# Designing a minibinder against MAU2

The target is the MAU2 chromatid cohesion factor homolog from Pancrustacea, possibly a single domain of it: MSLQPASSQTATTSQDACYISLLGLAEYFRTSQPPNIINCIQCLQALFTFHPPSKVEARTHLQMGQTLMAYTNNIDLARTHLETAWKLSEPLLNFDDVKFDTASLLAELYTQTEQSSLAKAMLRKAIELSQNNVYWHCKLLLQLAQLHANDKEYTLASELLAVGAESAEEANATYLKVLFLLSRAMILMIERKTNDVLALLNSAGAIIDNHITNPHHKEYQRCFS

The starting binder has this sequence: MSEKEKFIRKFRRFLRFAKYFPPYLKRWAVKLLREVLKNDDDGFFDDDDIDEFEDILDDFEDN

Predicted complex (target, then binder):
């Protein structure tokens, strides 16, 4: 009786309300003080029982993987969820936030599990796919540069930060450009390339003096929050 | 003022601006600054410079 399906039209409408409610409840539990991780995971697990469409399924996997990474030691299960979210989201249009957040978290997970080559490959793929989304493109470039710098591959890190500065310039994202210039200056200073560092510091200083009066600028907060 | 001291003034200004980075980028700046200081076998930074950079590192870790 309770298992009889409603009409496909009515069930679809009720399922959409259910998806919104369960995703909202999961986020509410995750952001509680203290976080209620058990109830968060239960809300996300319940979503899978409704056989959600690909976009909802991918977001559910992303949130499950993110929660498992942040609050548990079950890294293997987190990886399975994030890899499933990537598989589902990679071919989808107008799905950048899930797609690139998944790629970024996978790269972080691969780094934590000492699979640096997989992390770099994931980020290179995501950077290629993100060229029409300046916020994700810049965030992914910065993340990849950090991985290279952590491995002491300073030439590659510097080149990526230069690409990021150019992308920020083309998008008129002045605060992002400053972040790339200053990050690159630090990399070059590790190698004592002081003339190159000075050029970058002068360029960043000019931008700060002329264009940035509040370092909490909206573009900054939107891209790196 | 020497060219070295002019450079260090500008580098210090950059580091103090980095305090306005989000926490993720501040932690990145801390890692990079430690690497900069670690590779100072040639004595590019004097003791006063190192002391100021340690103060900046303390500020980043407190915020």
């Amino acid at each position: 009786m309770s298992l009889q399906p409603a009409s496909s039209q009515t069930a679809t409408t009720s399922q959409d309300a259910c998806y919104i409610s369960l995703l909202g409840l999961a986020e509410y539990f995750r952001t509680s003080q203290p976080p209620n991780i058990i109830n968060c995971i239960q809300c996300l697990q319940a979503l899978f029982t409704f056989h959600p469409p690909s976009k909802v399924e991918a977001r559910t996997h992303l949130q499950m993987g993110q929660t498992l990474m942040a609050y548990t030691n079950n890294i293997d299960l987190a990886r399975t969820h994030l890899e499933t979210a990537w598989k589902l989201s990679e071919p989808l249009l107008n799905f950048d936030d899930v797609k690139f957040d998944t790629a970024s978290l996978l790269a972080e997970l691969y780094t934590q599990t000492e699979q640096s080559s997989l992390a770099k490959a994931m980020l290179r793929k995501a950077i290629e796919l993100s060229q029409n989304n300046v916020y994700w493109h810049c965030k992914l470039l910065l993340q990849l540069a950090q991985l290279h710098a952590n491995d002491k591959e300073y030439t590659l890190a510097s080149e990526l930060l230069a690409v990021g500065a150019e992308s920020a310039e083309e998008a008129n994202a002045t605060y992002l450009k400053v972040l790339f210039l200053l990050s690159r200056a630090m990399i070059l200073m590790i190698e004592r390339k002081t003339n190159d560092v000075l050029a970058l510091l002068n360029s960043a200083g000019a931008i700060i003096d002329n264009h940035i009066t509040n370092p909490h600028h909206k573009e900054y907060q939107r891209c790196f929050s | 003022m020497s060219e070295k001291e002019k450079f260090i003034r500008k580098f210090r200004r950059f580091l103090r601006f980095a305090k306005y980075f989000p926490p993720y980028l501040k932690r990145w700046a801390v890692k990079l600054l430690r690497e900069v200081l670690k590779n100072d076998d040639d004595g590019f930074f004097d003791d006063d410079d190192i002391d100021e950079f340690e103060d900046i590192l303390d500020d980043f870790e407190d915020n």

The binder has 63 residues, so any higher residue number below belongs to the target. Its first two helices and nearby loops lie against a largely helical, nonpolar surface that includes Leu179, Leu182, Met186, Met189, Ile190, Leu198 and Leu201. The target's charged Lys152, Arg192 and Asp209 border this patch.

All structures and binding outcomes here come from computation, not experiment. Each candidate is made from the best design so far and compared with it.

## 1. F7I and L33I

Binder Phe7, in helix 1, rests on target Met189, Thr194, Val197 and Leu198, while Leu33, in helix 2, only grazes Met186. Replacing both with isoleucine is predicted to be neutral, and neither change is kept.

Ile33 now packs against Met186, but Ile7 retains only Thr194 and Leu198. A small gain may offset a small loss.

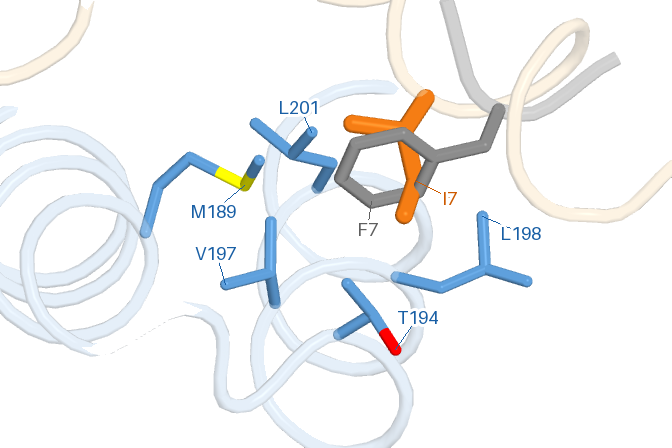
F7I beside target Met189, Thr194, Val197, Leu198 and Leu201, with the old side chain gray, the new one orange and target residues blue. Throughout, dashed lines are the polar contacts of just the one model drawn; some don't hold up in repeat predictions, and the text doesn't count them.

## 2. D40E

Asp40, in a binder loop, forms a salt bridge with target Arg192. Lengthening it to glutamate leaves computed binding about the same, so aspartate stays.

Glu40 makes no lasting contact, but binder Asp42 pairs with Arg192 instead. This acidic loop seems able to supply a substitute partner.

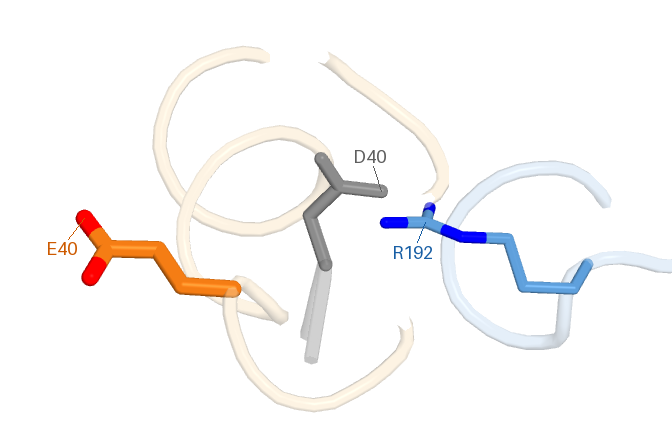
D40E shown with target Arg192.

## 3. F7L and V36I

Phe7 covers the patch from Met189 to Leu198. Val36, in helix 2, touches Met189 and Ile190, and its backbone hydrogen-bonds to Arg192. With leucine and isoleucine in their places, the modelled interaction gets stronger, and this becomes the best design so far.

Leu7 preserves the phenylalanine's contacts. Ile36 keeps those of valine and also reaches Met186, as does binder Ala29. Fuller packing around that methionine is a plausible cause, although neither change is tested alone.

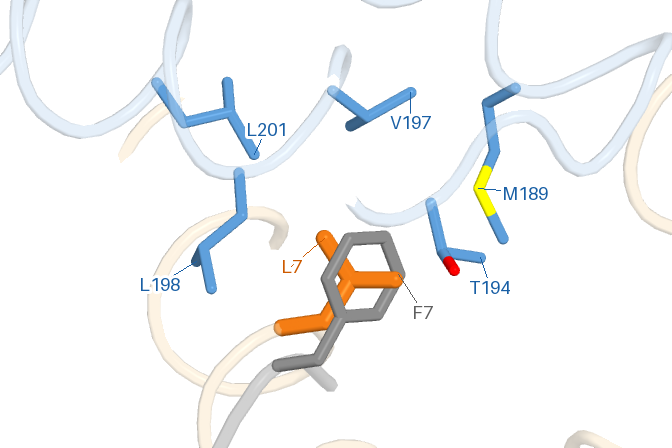
F7L among target Met189, Thr194, Val197, Leu198 and Leu201.

## 4. L25E

Binder Leu25, early in helix 2, lies against target Leu142 and Leu179. Computed binding hardly moves with glutamate here, and the change is dropped.

Glu25 loses Leu142 but still packs on Leu179. Its methylene groups may provide enough nonpolar surface to stand in for leucine.

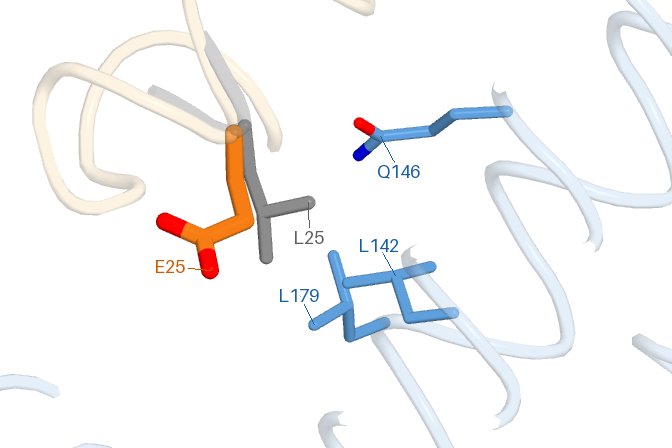
L25E near target Leu142, Gln146 and Leu179.

## 5. F17Y and F45M

Phe17, in helix 1, contacts target Val178, Leu182, Ile208 and Tyr220, and the binder's loop residue Phe45 touches Met189. The candidate is predicted to bind about as well, and is set aside.

Neither Tyr17 nor Met45 holds a steady contact, while Asp42 gains a salt bridge to Arg192. The packing of these two phenylalanines appears dispensable.

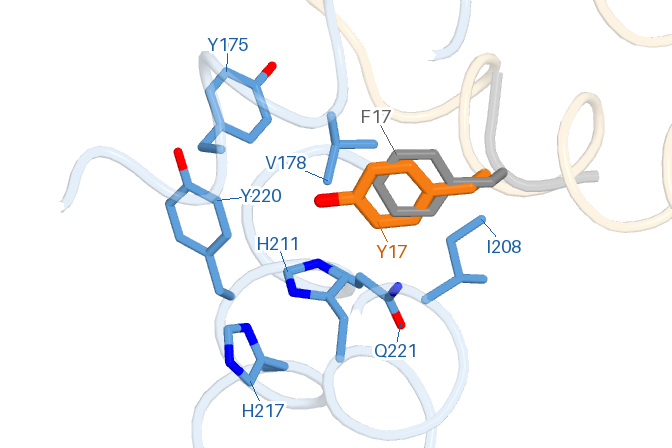
F17Y with surrounding target residues, including Val178, Ile208 and Tyr220.

## 6. D40E

The Asp40 salt bridge to Arg192 is probed again, now alongside Leu7 and Ile36. Glutamate is once more predicted to be neutral and is not adopted.

Glu40 only brushes Arg192, and Asp42 again steps in, which suggests that either loop position can serve.

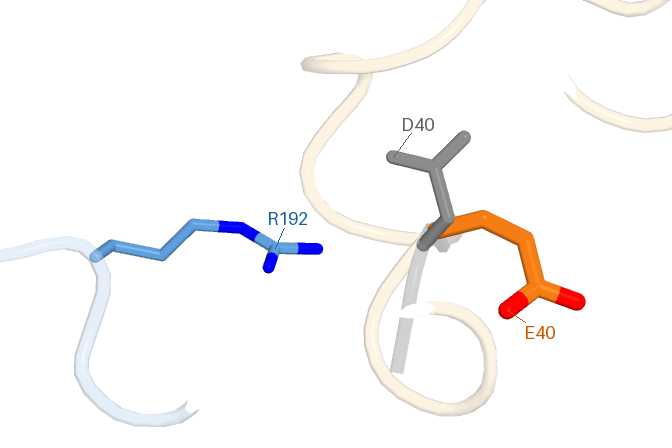
D40E next to target Arg192.

## 7. L7D

Leu7 sits on Met189, Thr194, Val197 and Leu198. With aspartate there, the modelled interaction is about as strong, and leucine is retained.

Asp7 scarcely reaches Thr194, and the binder shifts its pose: Arg13 now meets target Leu201 and Asn202, and Phe14 meets Met189. These contacts may compensate, so the result does not show that the nonpolar patch welcomes a charge.

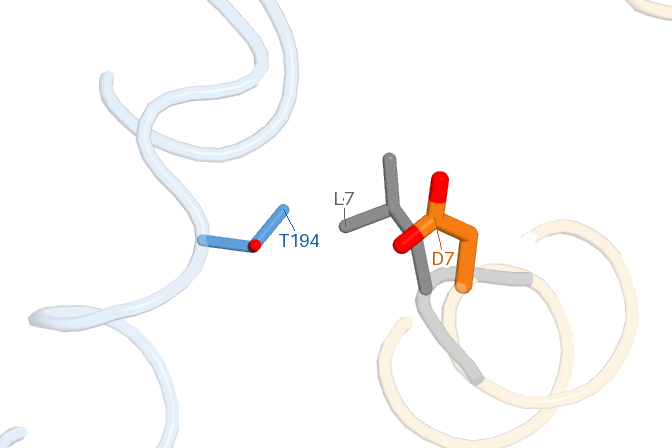
L7D near target Thr194, with the old binder laid onto the new pose.

## 8. F21W

Phe21, in the loop between the binder's first two helices, packs against target Leu179 and Leu182. Computed binding goes up with tryptophan, and the change is carried forward.

Trp21 keeps both leucines and adds Tyr220; elsewhere, binder Lys31 gains a hydrogen bond to Asn150. The larger indole ring probably covers more of this hydrophobic surface.

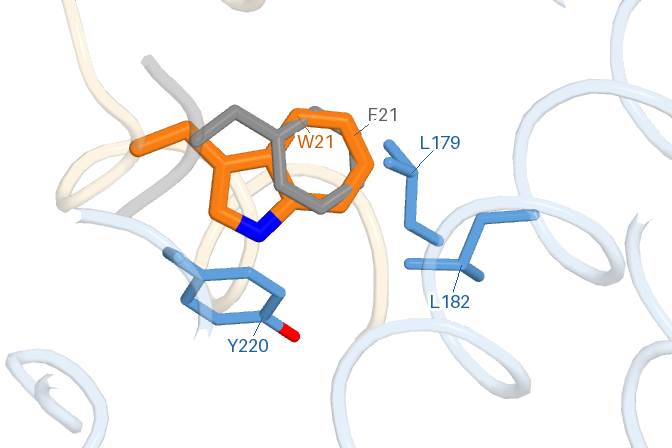
F21W against target Leu179, Leu182 and Tyr220.

## 9. F11H and F45H

Phe11, in helix 1, lies on Met186, Met189 and Leu201 at the center of the site, and Phe45 also touches Met189. Turning both into histidine is predicted to be strongly deleterious, so the phenylalanines remain.

His11 barely reaches Met186 and Leu201, and His45 only skims Met189 and Arg192. A smaller, polar ring is likely a poor match for methionine and leucine. Since position 45 tolerated methionine, position 11 is the likelier cause, though the pair cannot prove it.

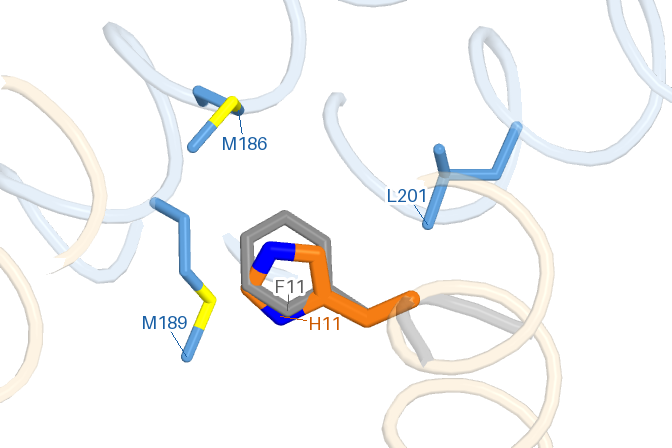
F11H with target Met186, Met189 and Leu201.

## 10. F44W

The binder's loop residue Phe44 touches Met189, Arg192 and Thr194. Tryptophan makes little difference to computed binding and is not kept.

Trp44 holds Met189 and Thr194 but loses Arg192. Here the bigger ring finds no new partner, which may be why it adds nothing.

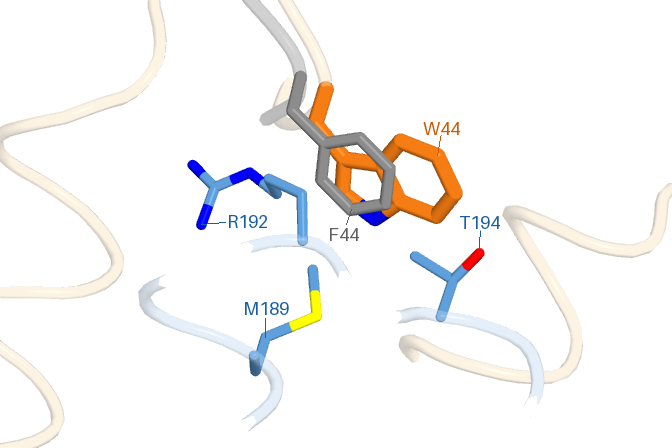
F44W beside target Met189, Arg192 and Thr194.

## 11. R13E

Arg13, in helix 1, forms a salt bridge with target Asp209. Reversing its charge is predicted to be neutral, and arginine stays.

Glu13 has no steady target contact. The bridge may be worth little because water competes for exposed charges.

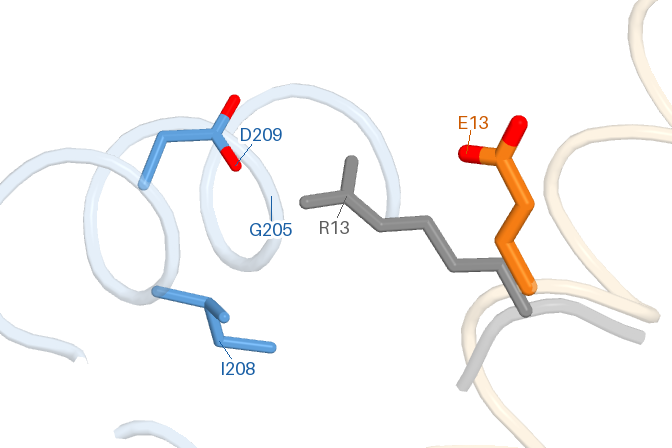
R13E near target Gly205, Ile208 and Asp209.

## 12. E35F and D40L

Glu35, in helix 2, pairs with target Lys152 and packs on Ile190, while Asp40 pairs with Arg192. With both acids replaced by hydrophobic residues, the candidate is predicted to bind far worse and is discarded.

It cannot be placed reliably on the target, so no new contacts can be read. Removing partners for two positive charges is a possible cause, but the changes are not separated here.

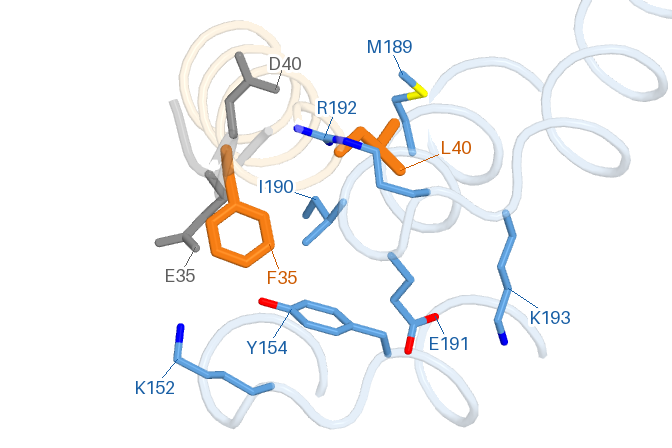
E35F and D40L laid onto the earlier design's pose, near target Lys152, Tyr154, Ile190 and Arg192.

## 13. L7H

Leu7 again starts on Met189, Thr194, Val197 and Leu198. Computed binding goes down with histidine, so leucine remains.

His7 hydrogen-bonds to Asn195 and retains Thr194 and Leu198, but loses Met189 and Val197. Binder Phe17 and Tyr20 also lose contacts. Reduced packing at position 7 cannot be the whole explanation, since aspartate lost more without a predicted penalty, perhaps because the binder repositioned.

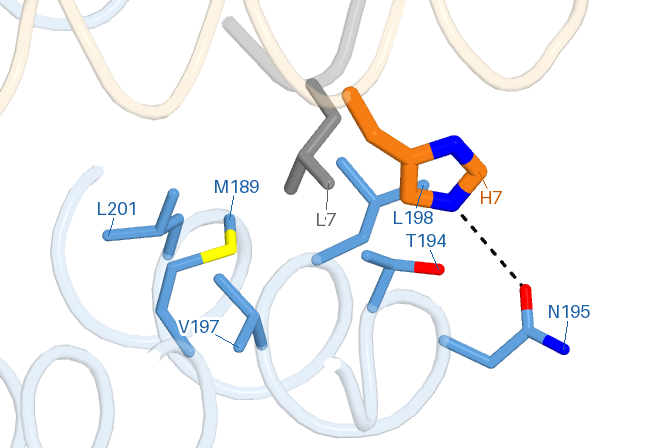
L7H among target Met189, Thr194, Asn195, Val197 and Leu198.

## 14. E35W

This time only Glu35, the partner of Lys152 and neighbor of Ile190, is replaced. The modelled interaction gets much weaker, and tryptophan is rejected.

Again no dependable pose emerges. Both candidates with an aromatic residue here fare alike, so altering position 35 could suffice to explain the earlier drop. Lost charge, added bulk or both may be responsible.

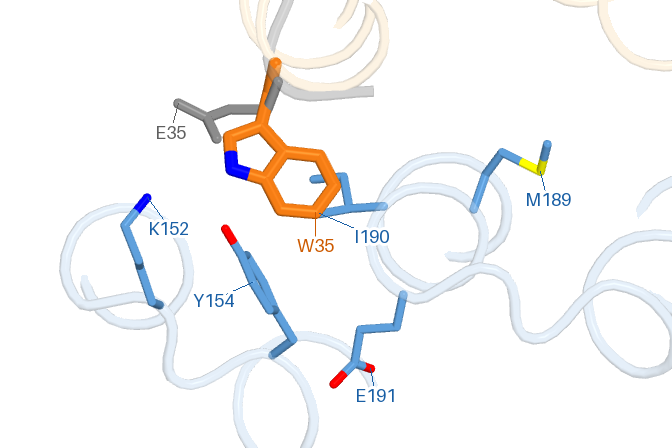
E35W laid onto the earlier design's pose, near target Lys152, Tyr154 and Ile190.

## 15. F17K

In the best design so far, Phe17 touches target Ile208, Ile212, Pro215 and Tyr220. Lysine is predicted to be beneficial and is carried forward.

Lys17 packs against Asp209 and Ile212. Its neighbors rearrange, with binder Phe11 gaining Ala185, Phe14 trading Leu182 for Asp209, and Tyr20 moving from Pro215 to Thr213. A flexible, positive side chain may suit the region near Asp209 better than either aromatic ring, although it forms no salt bridge in the model.

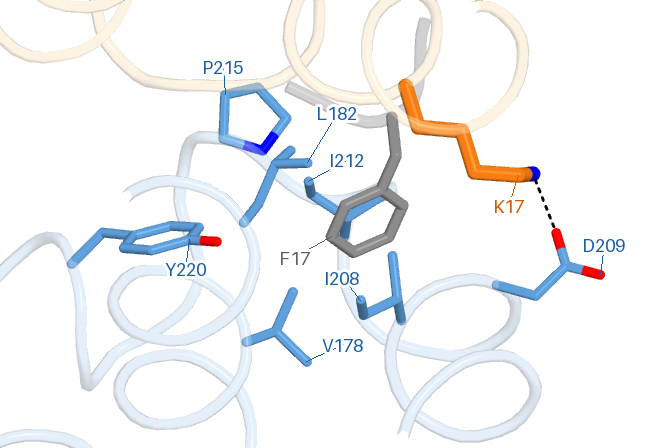
F17K with nearby target residues, including Ile208, Asp209, Ile212, Pro215 and Tyr220.

## 16. W21F

Trp21 now rests on Leu179, Leu182 and Met186. With phenylalanine restored, the candidate is predicted to bind worse, so tryptophan stays.

Phe21 keeps both leucines but exchanges Met186 for Ile212, and binder Phe14 and Tyr20 lose their recently gained contacts. The larger ring is thus favored in two backgrounds, probably because it fills this surface better.

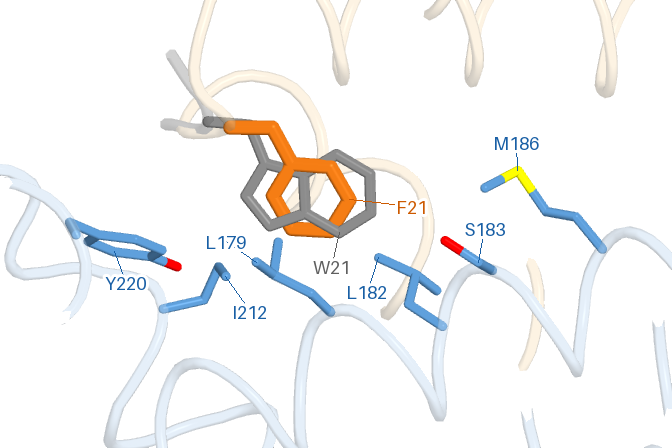
W21F near target Leu179, Leu182, Met186 and Ile212.

## What this target wants from a binder

The best design overall is candidate 15, which carries F7L, F17K, F21W and V36I: MSEKEKLIRKFRRFLRKAKYWPPYLKRWAVKLLREILKNDDDGFFDDDDIDEFEDILDDFEDN

It is predicted to bind far better than the starting binder, and its interface is modelled with confidence.

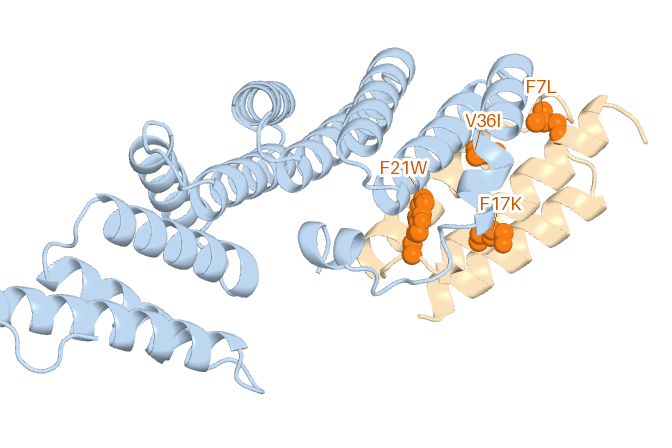
The final complex, with the target pale blue, the binder pale orange and side chains that differ from the start as orange spheres.

The predictions favor hydrophobic coverage of target Met186, Met189 and the nearby leucines. Binder Phe11 and Ile36 contact both methionines, Leu7 extends the packing to Val197 and Leu198, and Trp21 covers Leu179 and Leu182. Phe14, Trp28 and Leu32 also line the interface but remain untested.

At the margins, the predictions favor Glu35 opposite target Lys152 and Lys17 near Asp209, with an acidic loop facing Arg192. Positions 13, 25, 44 and 45 appear more forgiving. They argue against aromatic residues at position 35, histidine at 7, the histidine pair at 11 and 45, and a return to the smaller ring at 21.